User: The target is the Holliday junction branch migration complex subunit RuvA from a Patescibacteria bacterium.

Target sequence: MIAYLSGLIIDKYEKTLTVLAGGIGYRVFVTADLLTEAKADNKVQLYIHTAVREDDISLYGFLKKEELKFFTQLLNVSGIGPKMAMDVLATPISMTKNAIVSEDIGLLTKIKGLGKKTAERLCLELKNKVEPTITVSARGDKRSGAVHEDAVLALESLGYERYQVLKFMGDLPAGINKTEEIVKYFLKTS

Starting minibinder: SRARRILEAFIRRFDRFERRMRRSFDRFRREGNRDMLRILRKFYERTRPILERVGRDLEAEVAAEQ

Structure prediction before any mutation:
């Protein structure tokens, strides 16, 4: 199984890149973000999932190990194949993970091709496997819950890993109660 | 300076956020997915103002050091 590729981007076609590595051109399905940012003759390093079917071998490539981890978690859900998992990853990951944790079936079913039963299975299988949202009761301050959620959302949107952000929020000093101050404090201490 | 390094890292991450949001809007627009466009707009309107205020504060801190 191919688990990693390091090579030169030599072509883009639809949702794929061709990566030249060791004299071999590998066609790799990639995220829309990577497809847009990719330029010919640039080097790329990808974490790979090899999908094998009776009449097909396909490579799915990700810039980050965390993206590959989430992709494989999605594949373990009955009714989610590699193509649908890529469509889920095309939705902002913070929105998707929050929807899974909060069991927001309504949001998940707006993802093209993801039906109600599949969305329910997705939440059932993954709710405890993605990092939980910080709850108000963990801090004992009911008013600060929305502020903490907004701070987590902002930091995740900046590309910080969910587990890192949630760990930080658990250690947040008393007296830092405004969203912008929490975000600034994270940026200054990380 | 440390304040300048923090601001520069923030700007790079904010620019990436803006590009990702633009791509997401363009994708759902091409799909004709009006429900997801509405949801994504609410997410963007909730998130972007926070980041803008943080950015202004960081810029002011760098300016104050000069």
């Amino acid at each position: 199984m191919i688990a990693y590729l390091s090579g030169l981007i030599i072509d883009k076609y639809e949702k794929t890149l061709t990566v030249l590595a060791g004299g071999i051109g590998y066609r790799v399905f990639v995220t829309a973000d990577l497809l847009t940012e990719a330029k010919a003759d640039n080097k790329v390093q990808l974490y790979i999932h090899t999908a094998v079917r009776e009449d097909d071998i396909s490579l799915y490539g990700f810039l980050k190990k965390e993206e590959l981890k989430f992709f494989t978690q999605l594949l373990n859900v009955s009714g989610i194949g590699p193509k649908m998992a890529m469509d889920v990853l095309a939705t902002p990951i913070s929105m998707t993970k929050n929807a899974i944790v909060s069991e927001d079936i309504g949001l998940l079913t707006k993802i093209k091709g993801l039906g109600k039963k599949t969305a329910e299975r997705l939440c059932l299988e993954l709710k405890n496997k993605v990092e939980p949202t910080i709850t108000v009761s963990a801090r004992g301050d009911k008013r600060s819950g929305a502020v903490h959620e907004d701070a987590v959302l902002a930091l995740e949107s900046l590309g910080y890993e969910r587990y890192q952000v949630l760990k930080f929020m658990g250690d947040l000093p008393a007296g830092i109660n405004k969203t912008e101050e929490i975000v600034k404090y994270f940026l200054k201490t990380s | 300076s440390r304040a300048r390094r923090i601001l520069e890292a923030f700007i790079r991450r904010f620019d990436r956020f803006e590009r990702r949001m633009r791509r997401s809007f363009d994708r759902f627009r091409r799909e004709g997915n009006r429900d997801m466009l509405r949801i994504l707009r609410k997410f963007y309107e909730r998130t972007r103002p926070i980041l803008e205020r943080v950015g202004r504060d960081l810029e002011a801190e760098v300016a104050a050091e000069q």

Model: All structures and outcomes here are computed rather than measured, with each effect judged by comparing predicted interfaces.

User: What does R23G do? In binder helix 1, Arg23 touches the target's Asp33 and Thr36 and forms salt bridges with Asp33 and Glu37.

Model: The variant ranks better and becomes the working design. Glycine only grazes target Thr36, while binder Arg20 picks up a salt bridge to Glu37. Removing one of several clustered arginines may let its neighbours settle more favorably.

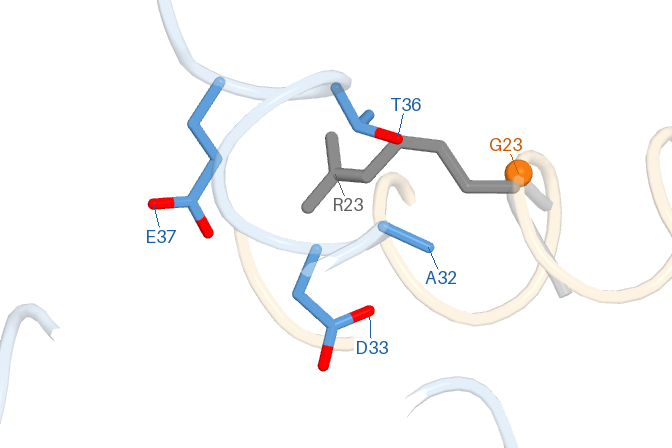
R23G beside target Asp33, Thr36 and Glu37, with the old side chain gray, the new one orange and target residues blue. Here and below, any dashes link polar atoms that lie close in one sampled model; the discussion ignores those that don't recur across predictions.

User: And L51F in helix 2, where leucine rests against target Ala154 and Leu158?

Model: Predicted binding is unchanged, so leucine stays. The ring keeps both contacts and also reaches target Ser157, apparently fitting without adding anything useful.

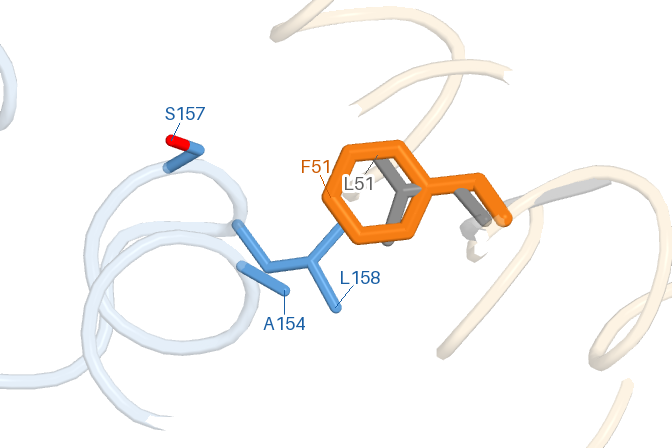
L51F with target Ala154, Ser157 and Leu158.

User: Arg27 in helix 1 touches target Ala32 and Ala90 and hydrogen-bonds to the Ala90 backbone. What about R27M?

Model: It ranks about the same and is not kept. Methionine retains only the Ala90 contact, but binder Ser24 now bonds to that backbone, which may compensate.

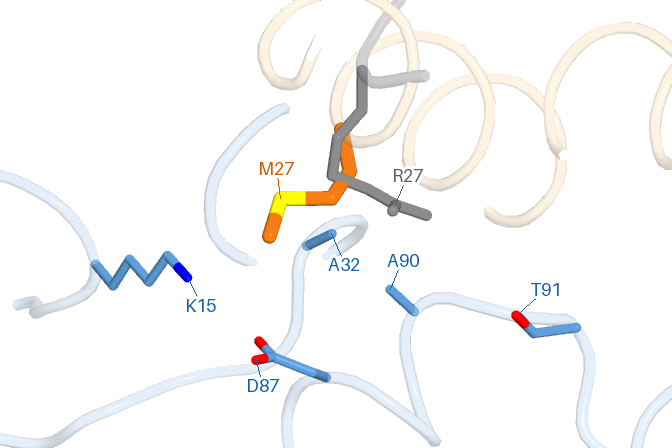
R27M near target Ala32, Asp87 and Ala90.

User: How does F10L fare? This helix 1 ring lies against target Leu158 and Leu187.

Model: The edit is predicted to be harmless, though Phe10 stays. Leucine reaches both partners, suggesting that this hydrophobic patch does not require an aromatic ring.

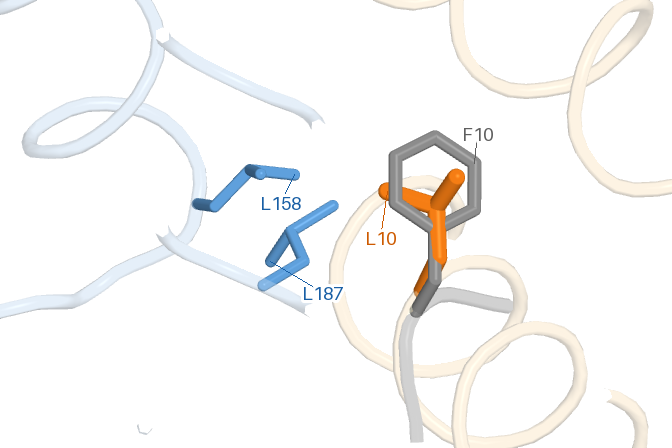
F10L with target Leu158 and Leu187.

User: What about R53H in helix 2, where arginine lies along target Glu180 and forms a salt bridge with it?

Model: The modelled interaction holds steady, and Arg53 remains. Histidine touches Glu180 without the bridge, so that charge pair probably contributes little.

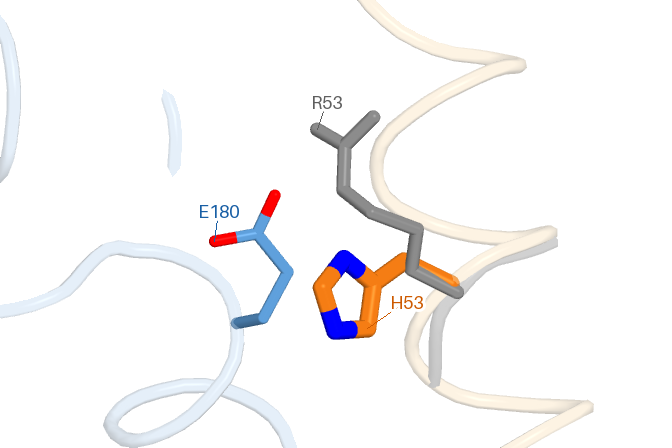
R53H beside target Glu180.

User: Val54 in helix 2 sits among target Glu180, Val183 and Lys184. What happens with V54Y?

Model: It ranks far worse and is dropped. The model cannot place the binder with confidence, so there are no new contacts to describe. Tyrosine is plausibly too bulky for the space valine fills.

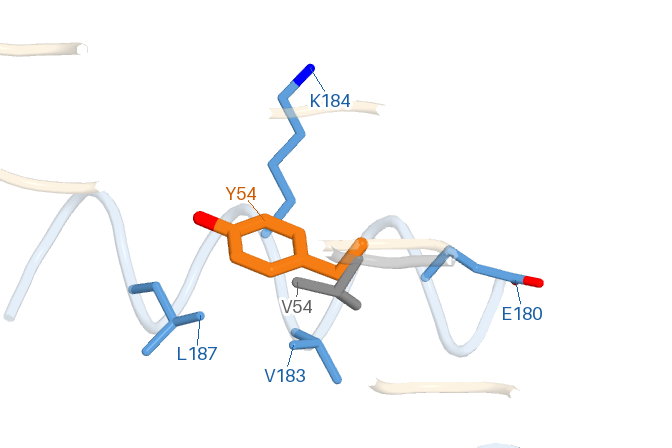
V54Y with target Glu180, Val183, Lys184 and Leu187.

User: And L40F+R46F, both in helix 2? Leu40 touches target Pro92 and Met95, while Arg46 touches target Glu149 and Leu153 and forms salt bridges with Glu149 and Asp150.

Model: Predicted binding is reduced, so neither edit is kept. Phe40 meets target Thr91 and Pro92 but leaves Met95, and Phe46 rests on Asp150 with no salt bridges. Extra bulk at 40 or lost charge pairing at 46 could be responsible, but this variant cannot separate them.

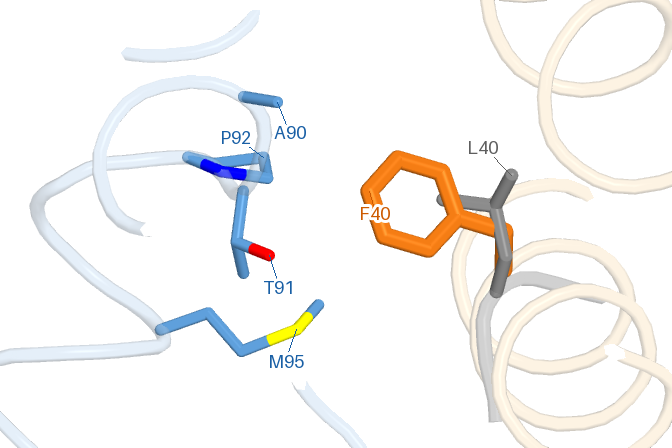
L40F near target Thr91, Pro92 and Met95.

User: What does D57Q do? Asp57 in helix 2 contacts target Lys184 and forms a salt bridge with it.

Model: The ranking hardly moves, and Asp57 stays. Glutamine hydrogen-bonds to Lys184 while binder Glu61 gains a salt bridge to that lysine, perhaps covering the loss.

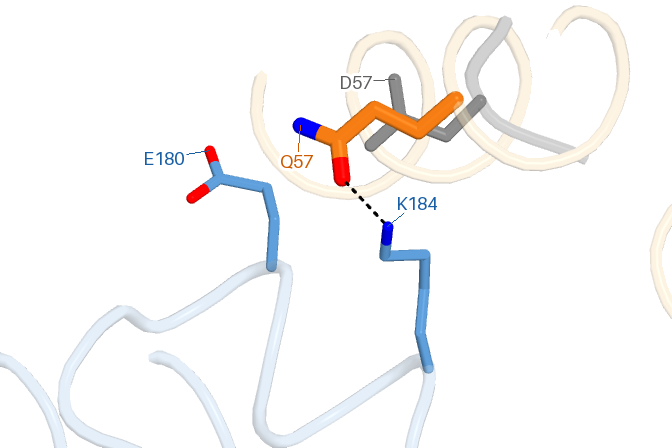
D57Q with target Glu180 and Lys184.

User: How about R27F+L40V? Binder Arg27 still holds target Ala32 and Ala90, and binder Leu40 lies against target Pro92 and Met95.

Model: The modelled interaction gets stronger, and both edits enter the working design. Phe27 spreads over target Ala32, Asp87 and Ala90. Val40 only brushes Pro92 and Met95, while binder Met21 now reaches Pro92. The ring may cover this surface well, or the smaller valine may let the binder sit closer, but neither edit can be credited alone.

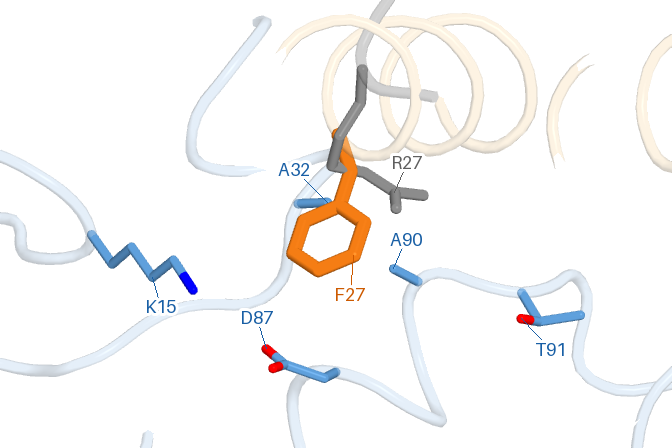
R27F near target Ala32, Asp87 and Ala90.

User: What about D57E, lengthening the binder residue that pairs with target Lys184?

Model: Predicted binding is unchanged, so aspartate remains. Glutamate keeps the salt bridge, and binder Leu58 and Glu61 also engage that lysine. The position seems to accept several polar partners for it.

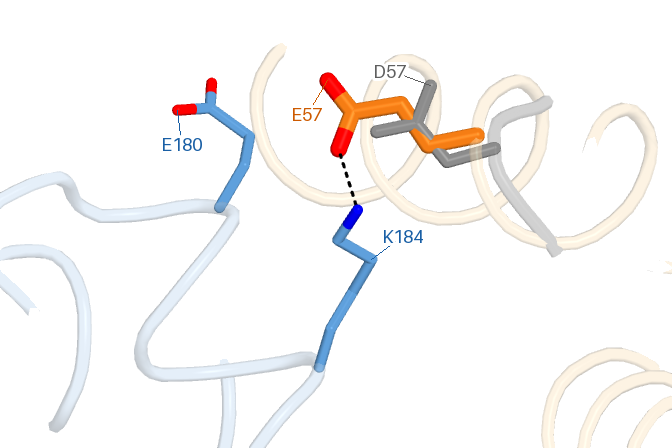
D57E with target Glu180 and Lys184.

User: And F27N+R46Y? Binder Phe27 covers target Ala32, Asp87 and Ala90, while binder Arg46 now pairs with target Asp150 and touches Leu153.

Model: Together they are predicted to be harmless, but are not carried forward. Asn27 touches only Ala90, while Tyr46 lies against Asp150 and Leu153 and hydrogen-bonds to the aspartate. Either the ring at 27 and the charge at 46 are both dispensable, or the edits offset each other.

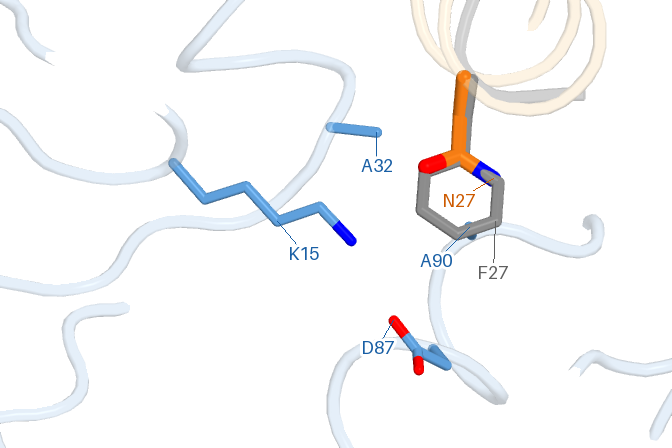
F27N near target Ala32, Asp87 and Ala90.

User: In the working design, Phe10 rests on target Leu158. What does F10I do?

Model: This variant is less likely to bind, by the model, and Phe10 stays. Isoleucine touches target Leu187 but loses Leu158. Since leucine reached both and was tolerated earlier, the likely problem is shape: isoleucine branches next to the backbone.

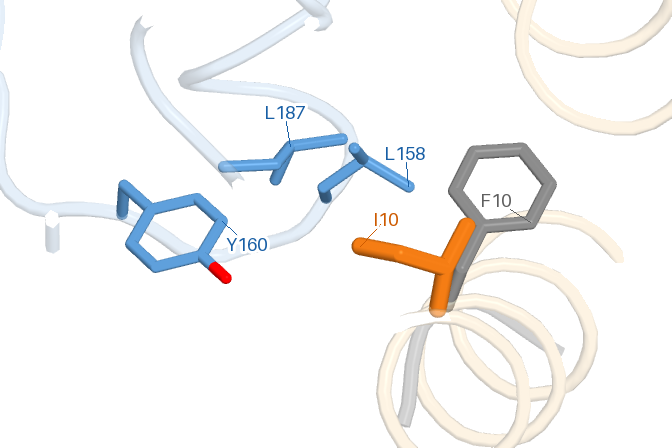
F10I with target Leu158, Tyr160 and Leu187.

User: What about R19N in helix 1, where arginine leans on target Glu37?

Model: It ranks level with the working design and is left out. Asparagine hydrogen-bonds to Glu37, while binder Arg22 trades its salt bridge there for contact with target Thr36, possibly an even exchange.

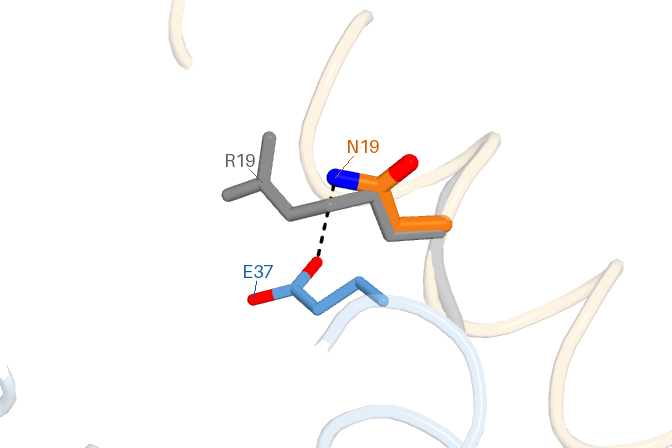
R19N beside target Glu37.

User: Leu58 in helix 2 only skims target Leu187 and Lys188. How does L58D fare?

Model: The edit is predicted to be harmful and is discarded. Aspartate still skims Leu187, and binder Arg46 loses target Leu153. These contacts explain little, though a charge beside a hydrophobic patch, or aspartate's poor fit in helices, could be costly.

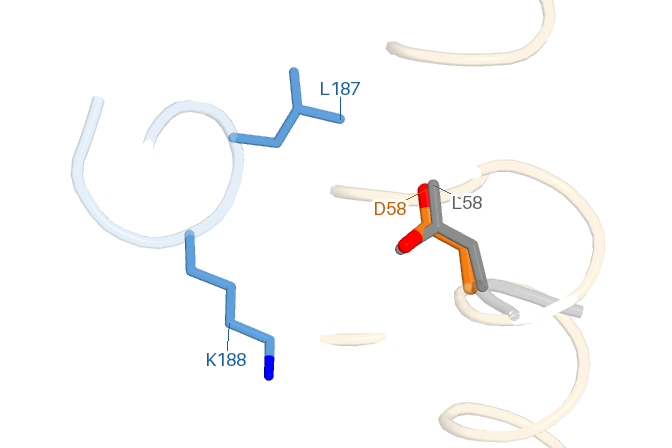
L58D with target Leu187 and Lys188.

User: Thr47 in helix 2 makes only faint contact with target Leu153, Ala154 and Ser157. What about T47I?

Model: Predicted binding is improved, and the edit joins the working design. Isoleucine settles against Leu153 and Ala154, which binder Arg46 and Leu51 respectively give up. A larger, nonpolar side chain probably suits this hydrophobic surface better than threonine with its hydroxyl.

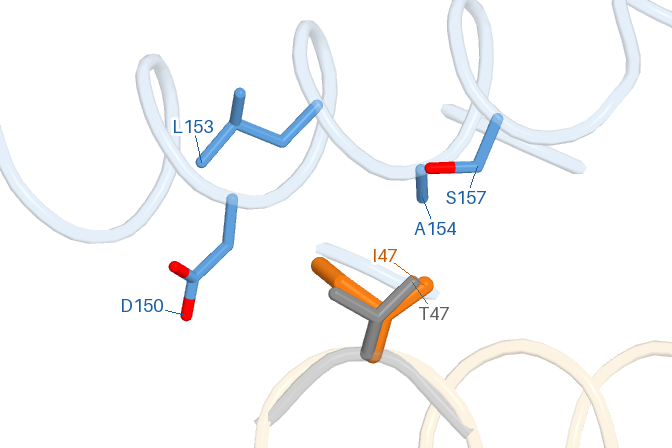
T47I near target Leu153, Ala154 and Ser157.

User: And F14Y in helix 1, where the ring just reaches target Leu158?

Model: The modelled interaction is about as strong as before, so Phe14 stays. Tyrosine makes the same marginal contact, and its hydroxyl appears to add nothing.

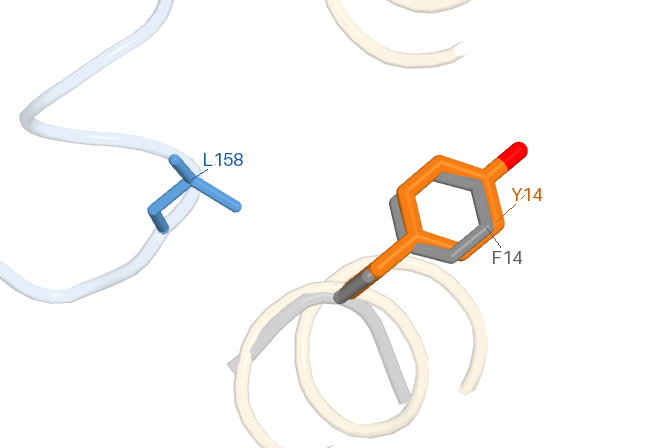
F14Y beside target Leu158.

User: Which design comes out best overall?

Model: The one carrying R23G+R27F+L40V+T47I, which ranks far better than the start and has a confidently predicted interface.

Its sequence is: SRARRILEAFIRRFDRFERRMRGSFDFFRREGNRDMLRIVRKFYERIRPILERVGRDLEAEVAAEQ

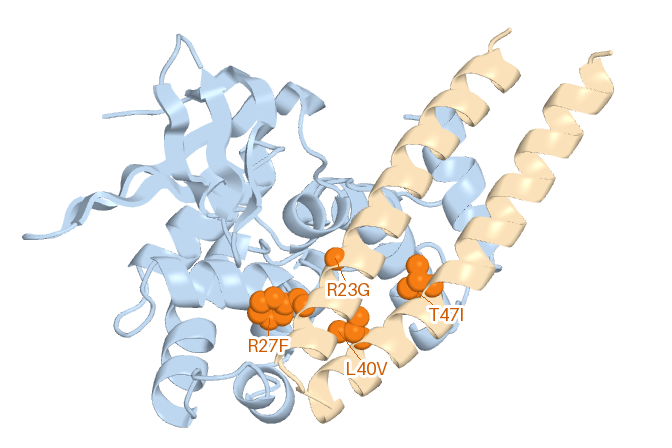
The whole final complex, with the target pale blue, the binder pale orange and the side chains that differ from the start as orange spheres.

User: What does this target want from a binder?

Model: The predictions favor well-fitted hydrophobic side chains along the target's Leu153, Ala154, Leu158, Val183 and Leu187. On the binder, that means isoleucine at 47, valine at 54, phenylalanine or leucine at 10 and 51, and leucine retained nearby at 58. Around target Ala90 and Pro92, they favor Phe27 and Val40 as a pair, although the ring may not be essential. Glycine is preferred to arginine at 23.

Polar contacts look more adaptable. In the best design, binder Arg46 pairs with target Glu149 and Asp150, and binder Asp57 with target Lys184, but 57 also accepts glutamine or glutamate, and 19 and 53 each tolerate a polar replacement. Binder Arg13 on target Leu158 and Tyr160, and binder Phe43 on target Pro92, Met95 and Leu153, also line the interface, though no variant tests them.

The predictions argue against tyrosine's bulk at 54, isoleucine at 10, aspartate at 58, and phenylalanines at 40 and 46 together.